The starting design is an antibody Fv set against an acyl carrier protein from Desulfosporosinus. All structures and binding effects here are computed rather than measured.

Target: MFNQVVAIITKYQDANLEKIHKDSHLIHDLSLNSLEIVEMVCDLEESFGIEIPDAHISQFKTIGDILEYLDQRTHQQVLS

Starting design: VH: QVQLQQSGPELVRPGASVKMSCKASGYTFTSKFIHWVKQRPGQALEWIGMIDPDDGETTLNQKFRGKATLNVDKSSNTAYMQLSSLTSEDSAVYYCARLDFSPAYWGQGTTLTVSS VL: DIQMTQSPASLSASVGETVTITCRASENIRIDLTWYQQKQGKSPQLLVYNANRLAEGVPSRFSGSGSGTQFSLKINSLQPEDFGGYFCQHDYSWPFTFGGGTKLEVK

In silico complex, binder last:
């Protein structure tokens, strides 16, 4: 899961991949803007086969938040 | 361990304003949103809104625009809610909470009584 | 706003019985439904999130089900500590809204 998420994020920031870890802040550490975050979330939805409501997207701060969210939602794949 | 410690009960007159607090401990204060919820006896709970402690940006339930104002003080790990132009309809227990998609944590509640 | 309609408003049952509480959403909220327990005078406690995921430390006699607009909380073999209030909440969109609650009382 972490590797899938990192692969998606690196489409939107070209900084050193060694600086991407669970505590990395999407804006402060990875310098993503609002448009890039929305586009990244669309890619996550496609890659994991889920729908992520805007109310949930607005609460993502770090890579760790995304990983925790996906872990919770992809264990729901029985109902997808 | 995560704790949200709320300020004590308030007794106020109609037309006044009140400010209540929610002190967070056991986690990085700026890492999660703080939500506020109103509970009146015999009625469904109402979501007031949320604040991002990192930048102070708020999302309010339209019903509470002009009624509630949310703020944070990062130096004291404390979220605040101010209620203005108080009426008897504002008498309730008010909770602060972490309601992110993680396990939820709730404060113990602050009781507000608006009485003439 | 998405309206959450919870039923029944009150329910009497005995220890050892199985009970079911329901919530209906006025719009499709997918799986974005949470169940809380609230004892009188206490803050809410998380039971179920994402419609059917048990929160940490919640006994397996609790189960959540449903998706879309209809959801249920089932409590198998009621224990004395299970009596109290229960309510649902959605977080699919702003504003979040709550069901009206169910008071579970000992018969």
């Amino acid at each position: 899961m972490f590797n899938q998420v990192v692969a998606i994020i690196t489409k939107y920031q070209d900084a050193n991949l060694e600086k991407i870890h669970k505590d990395s802040h999407l804006i402060h550490d990875l310098s993503l803007n609002s448009l890039e975050i929305v586009e990244m979330v669309c890619d996550l939805e496609e890659s994991f086969g889920i729908e992520i409501p805007d109310a949930h997207i607005s609460q993502f701060k770090t890579i760790g938040d995304i990983l925790e969210y996906l872990d919770q939602r992809t264990h729901q794949q029985v109902l997808s | 361990q995560v704790q949200l410690q709320q300020s004590g009960p308030e007794l106020v007159r109609p037309g006044a304003s009140v400010k209540m607090s929610c002190k967070a401990s056991g986690y990085t204060f700026t890492s999660k949103f703080i939500h506020w919820v109103k509970q009146r006896p015999g009625q469904a709970l109402e979501w007031i809104g949320m604040i991002d402690p990192d930048d102070g940006e708020t999302t309010l339930n339209q019903k509470f625009r002009g009624k509630a104002t949310l703020n944070v003080d990062k130096s004291s790990n404390t979220a605040y809610m101010q209620l203005s132009s108080l009426t008897s309809e504002d008498s309730a227990v008010y909770y602060c909470a972490r309601l992110d998609f993680s396990p939820a944590y709730w404060g113990q509640g602050t009781t507000l009584t608006v009485s003439s | 706003d998405i309206q959450m309609t919870q039923s029944p408003a009150s329910l009497s049952a005995s220890v050892g019985e199985t009970v079911t509480i329901t919530c209906r959403a006025s719009e499709n909220i997918r799986i974005d439904l949470t169940w809380y327990q609230q004892k009188q005078g206490k803050s809410p406690q998380l039971l179920v999130y994402n419609a059917n995921r048990l929160a940490e430390g919640v006994p397996s006699r609790f189960s959540g089900s449903g998706s879309g607009t209809q959801f249920s909380l089932k409590i198998n073999s009621l224990q004395p500590e299970d009596f109290g209030g229960y309510f649902c909440q959605h977080d699919y969109s702003w504003p979040f809204t709550f069901g009206g609650g169910t008071k579970l009382e000992v018969k």

H: and L: mark the binder's heavy and light chains, numbered sequentially along each rather than by an antibody scheme. Residues without a prefix, including histidines such as H56, belong to the target.

The heavy chain sits over Q59, the loop residue K61 and a helical stretch carrying D65, E68 and Y69. The light chain covers E51 and P53 in a loop, the helical A55 and H56, and the region from Q72 to Q76. Each mutant is compared with the parent sequence, meaning the best design so far.

## Mutant 1: H:P103R

Q: H:P103, in CDR-H3, only grazes E68. Does H:P103R make the binder stick better?

A: Yes, predicted binding improves, and this becomes the parent sequence. The arginine forms a salt bridge with E68. Elsewhere, L:W94 and L:F96 gain packing, while H:H35 loses its hydrogen bond to Q59 and H:F101 leaves D65. The charge pair may help, but so may freeing the loop from proline.

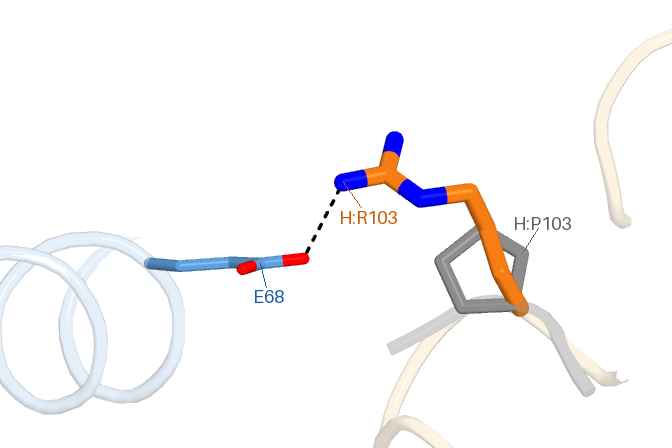
H:P103R beside E68, with the old side chain gray, the new one orange and target residues blue. Here and below, any dashes link polar atoms that lie close in one sampled model; the text follows the consensus of the predictions, so the two can differ.

## Mutant 2: H:D52I

Q: H:D52, in CDR-H2, forms a salt bridge with K61. Which way does H:D52I shift affinity?

A: Downward, and steeply, in the prediction. The mutant has no reliable pose. Isoleucine probably leaves the lysine's charge without its partner.

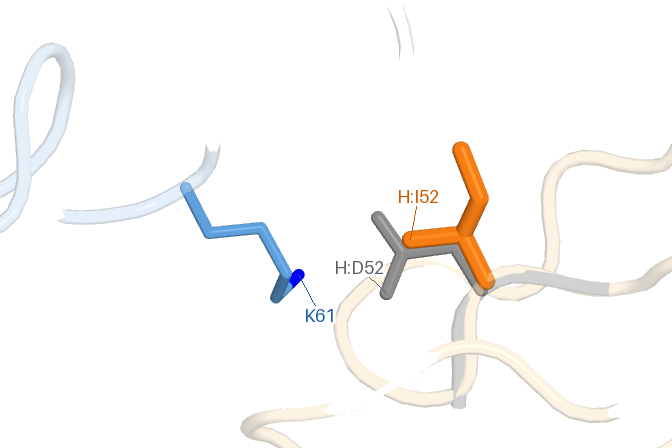
H:D52I near K61, with the mutant laid onto the parent's pose.

## Mutant 3: H:D54W

Q: H:D54, also in CDR-H2, hydrogen-bonds to H28. Is H:D54W better, worse or the same?

A: Worse, as modelled. Tryptophan keeps a hydrogen bond to H28 and adds packing, so the contacts alone don't explain the drop. Losing a negative charge near K61 might.

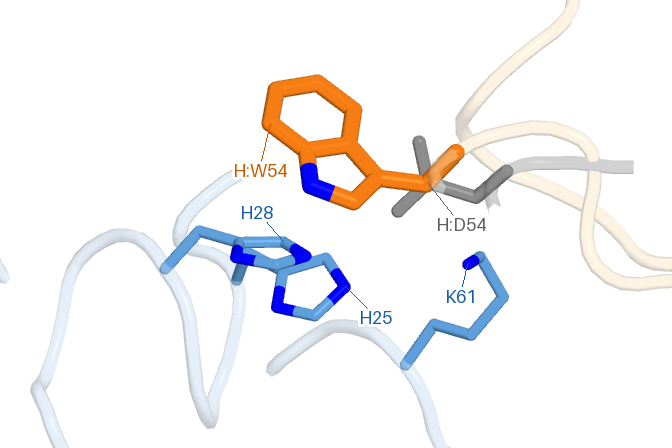
H:D54W with H25, H28 and K61.

## Mutant 4: L:I31D

Q: L:I31, in CDR-L1, packs against R73 and Q76. Does L:I31D tend to improve or spoil binding?

A: It is predicted to spoil it. Aspartate only brushes R73 and forms no salt bridge. A few contacts appear elsewhere, but apparently they cannot make up for the lost nonpolar packing.

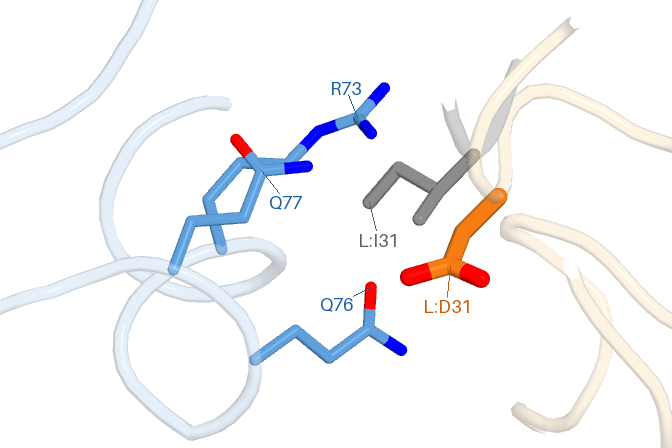
L:I31D with R73, Q76 and Q77.

## Mutant 5: L:D32G

Q: L:D32, in CDR-L1, makes a salt bridge with R73. Is L:D32G a gain or a loss?

A: Seemingly a large loss in computed binding, with no dependable pose. Glycine offers no side chain, so it probably leaves a gap and may loosen the loop.

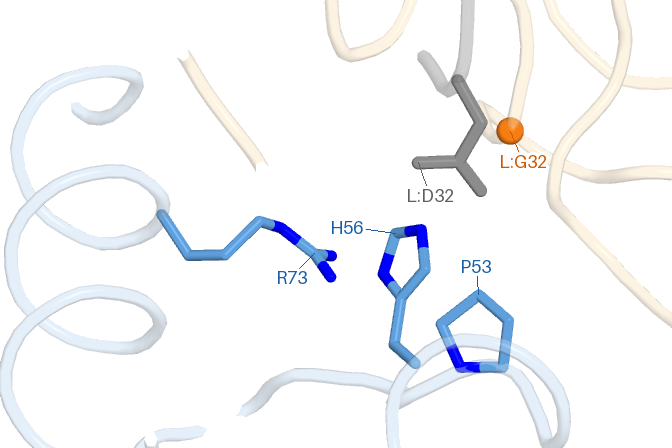
L:D32G with P53, H56 and R73.

## Mutant 6: H:D54N

Q: What happens when H:D54N replaces the aspartate that hydrogen-bonds to H28?

A: Predicted binding deteriorates. The hydrogen bond survives, though L:F96 loses its packing on A55. Asparagine is nearly the same shape as aspartate but neutral, which points toward charge as the missing ingredient.

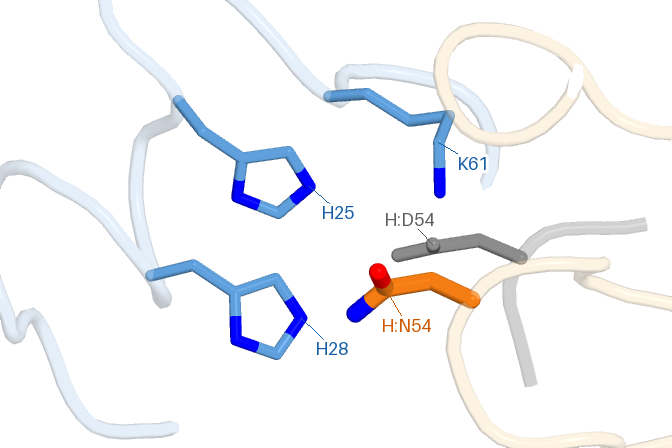
H:D54N with H25, H28 and K61.

## Mutant 7: H:R103H

Q: H:R103 in the parent sequence pairs with E68. Does H:R103H tighten binding?

A: No, predicted binding stays roughly where it was, and arginine is retained. Histidine makes no steady target contact, so the salt bridge looks dispensable. The earlier gain may owe more to removing proline.

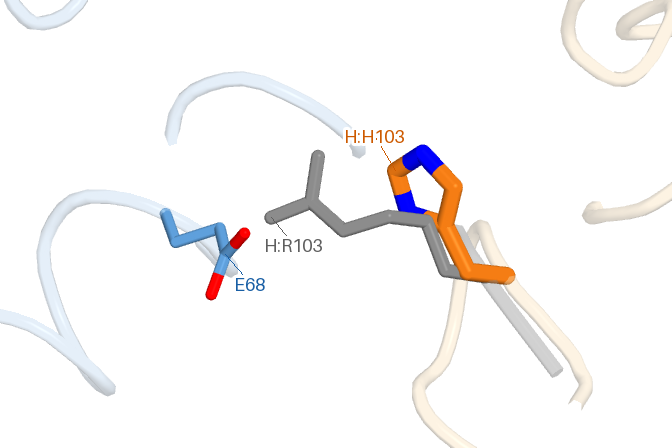
H:R103H beside E68.

## Mutant 8: L:D32K

Q: L:D32K reverses the charge of the residue paired with R73. Which way does affinity move?

A: Sharply downward, by prediction, and no trustworthy pose emerges. Lysine would put a positive charge beside the arginine, and the two likely repel.

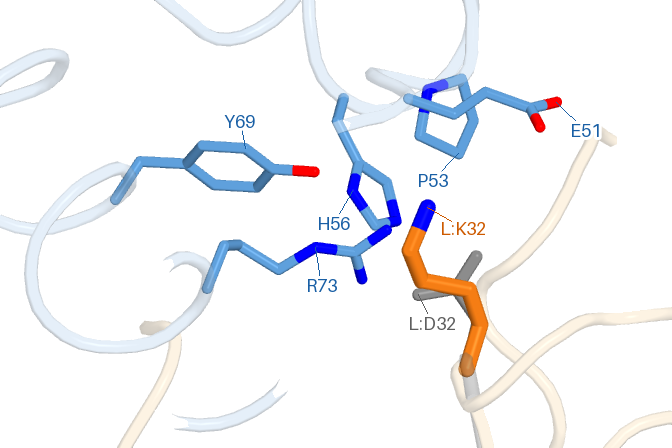
L:D32K laid onto the parent's pose, with E51, P53, H56, Y69 and R73.

## Mutant 9: H:S31N

Q: H:S31, in CDR-H1, makes only glancing contact with K61. How does H:S31N compare with the parent sequence?

A: About the same in modelled binding, so serine stays. Asparagine rests against T62 and H:D54 gains packing on H28, while L:F96 loses A55. These small changes may simply cancel.

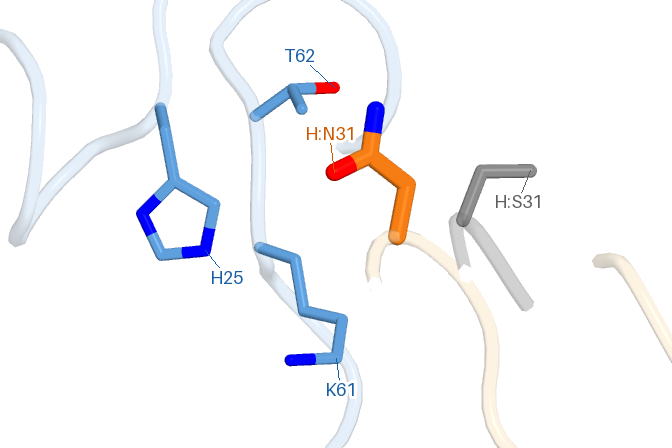
H:S31N with H25, K61 and T62.

## Mutant 10: H:D54Q

Q: Does H:D54Q, a longer, neutral replacement for the aspartate bonded to H28, help or harm binding?

A: It is expected to harm it. Glutamine packs against H28 without the hydrogen bond, and L:F96 again loses A55. Tryptophan, asparagine and glutamine all remove the negative charge, the simplest explanation for their shared result.

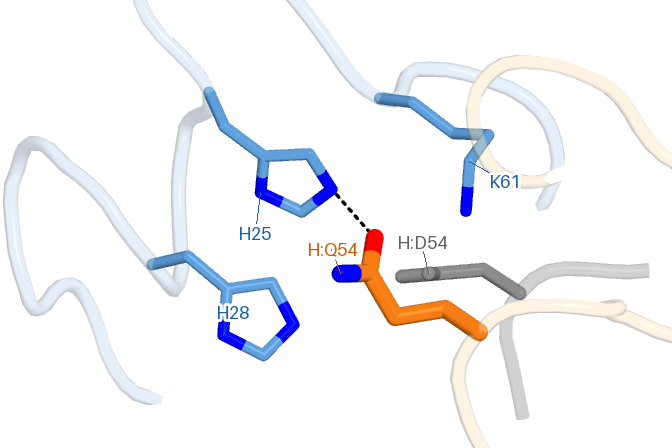
H:D54Q with H25, H28 and K61.

## Mutant 11: H:K32W

Q: H:K32, in CDR-H1, forms a salt bridge with D65. Is H:K32W a gain or a loss?

A: A predicted loss. Tryptophan hardly reaches K61 or D65. L:Y92 gains a hydrogen bond to E51, but L:Y49 comes off Q72. This acidic stretch of helix probably suits a positive charge better than a bulky ring.

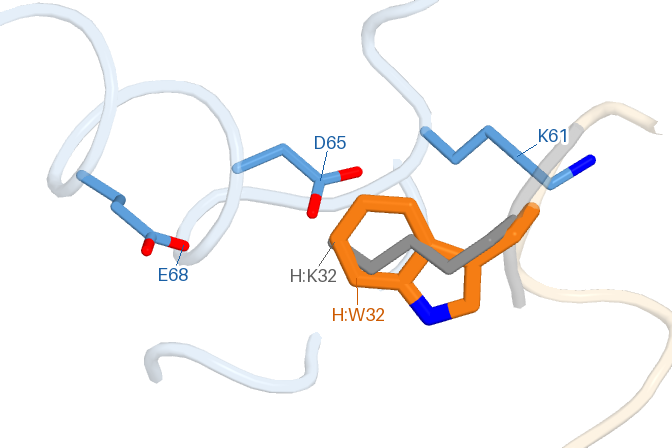
H:K32W with K61, D65 and E68.

## Mutant 12: L:N52I

Q: L:N52, in CDR-L2, hydrogen-bonds to Q76. What happens when the binder carries L:N52I?

A: Computed binding improves, and the mutation joins H:P103R in the parent sequence. Isoleucine packs against Q76. An exposed hydrogen bond competes with water, so nonpolar contact may be worth more here.

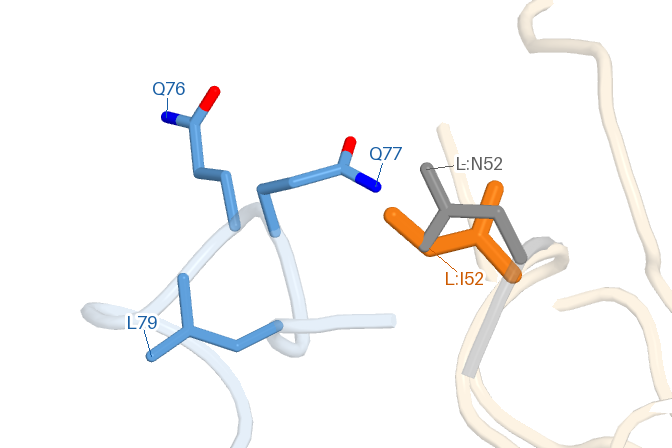
L:N52I with Q76, Q77 and L79.

## Mutant 13: H:F101V

Q: H:F101, in CDR-H3, packs against H56, Q59, F60 and Y69. Does H:F101V strengthen binding?

A: No, it makes predicted binding far worse. Valine keeps only the Y69 contact. It is hydrophobic too, but seems too short to span the space the ring fills.

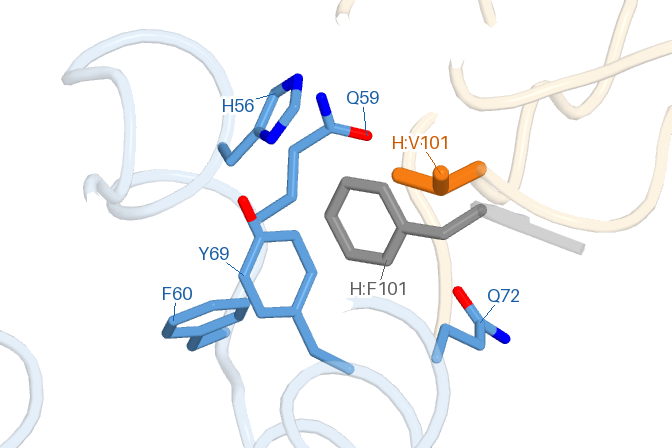
H:F101V with H56, Q59, F60, Y69 and Q72.

## Mutant 14: L:I52H

Q: L:I52 now lies against Q76. In which direction does L:I52H shift affinity?

A: Downward; predicted affinity drops. Histidine both packs on Q76 and hydrogen-bonds to it, so lost contact is not the explanation. Like asparagine, it may be too polar for this spot.

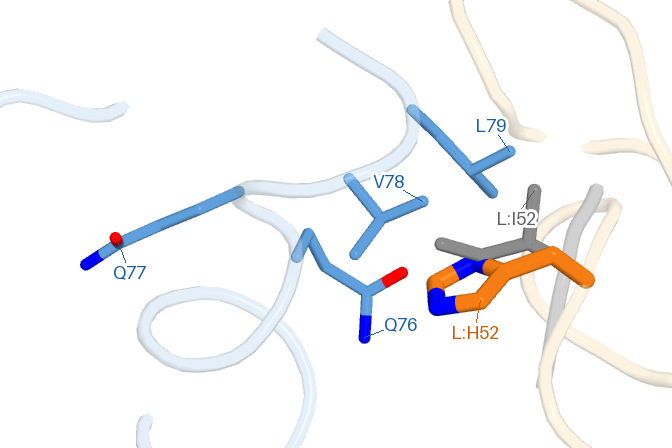
L:I52H with Q76, Q77, V78 and L79.

## Mutant 15: L:D32F

Q: In the current parent sequence, L:D32 packs on H56 as well as pairing with R73. Is L:D32F better, worse or the same?

A: Better, as predicted, and it is carried forward. The ring packs against P53, H56 and R73. H:K32 gains a salt bridge with E68, and H:D52 and H:S102 add packing, while H:F33 loses S58 and L:I31 loses R73. The aspartate's charge thus appears replaceable. Phenylalanine plausibly fills space that glycine leaves empty, without lysine's repulsion.

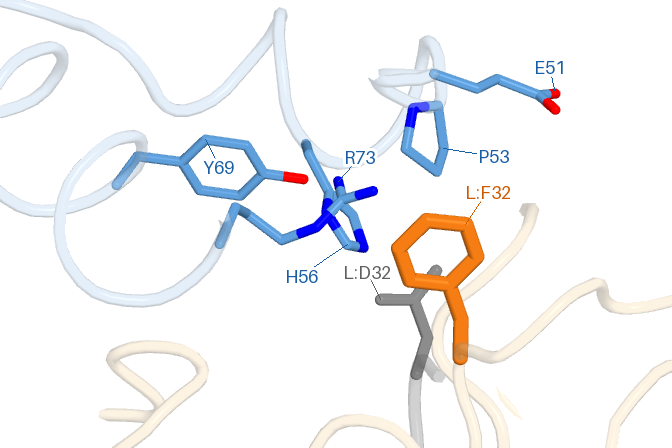
L:D32F with E51, P53, H56, Y69 and R73.

## Mutant 16: H:F101Y

Q: H:F101 now touches H56, Q59 and Y69. Does H:F101Y tend to improve or spoil binding?

A: It spoils modelled binding. Tyrosine still packs on H56 and Y69 and hydrogen-bonds to Q59, but L:W94 loses S58 and L:F96 loses A55. The added hydroxyl may nudge the complex out of its close fit.

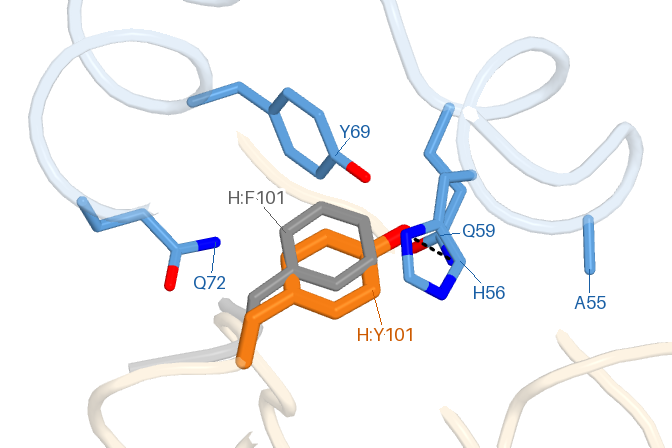
H:F101Y with A55, H56, Q59, Y69 and Q72.

## What this target wants

The best design carries H:P103R, L:N52I and L:D32F. It is predicted to bind far better than the start, with a confidently modelled interface.

Final design: VH: QVQLQQSGPELVRPGASVKMSCKASGYTFTSKFIHWVKQRPGQALEWIGMIDPDDGETTLNQKFRGKATLNVDKSSNTAYMQLSSLTSEDSAVYYCARLDFSRAYWGQGTTLTVSS VL: DIQMTQSPASLSASVGETVTITCRASENIRIFLTWYQQKQGKSPQLLVYNAIRLAEGVPSRFSGSGSGTQFSLKINSLQPEDFGGYFCQHDYSWPFTFGGGTKLEVK

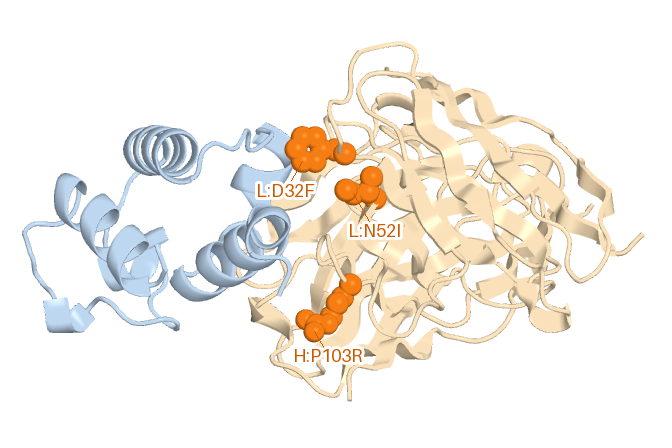
The whole final complex, with the target pale blue, the binder pale orange and side chains that differ from the start as orange spheres.

The predictions favor two phenylalanines flanking H56: H:F101, which also reaches Q59 and Y69, and L:F32, which also covers P53 and R73. Around them, L:D91 hydrogen-bonds to H56, L:W94 and L:F96 pack on A55, and L:R30 pairs with E51, though these positions are untested.

On the heavy chain, the predictions favor matched charges: aspartate at H:52 for K61, aspartate at H:54 near H28, and lysine at H:32 for D65 and E68. Isoleucine is preferred at L:31 and L:52. H:103 accepts arginine or histidine, and H:31 serine or asparagine. Neither H:R103 nor L:I52 is among the final model's main contacts, so their benefit may be partly indirect.

The largest predicted penalties come from shrinking H:F101, replacing H:D52 with isoleucine, and putting glycine or lysine at L:32. Avoid those, and be wary of trading a well-placed charge or nonpolar side chain for a neutral hydrogen-bonding one.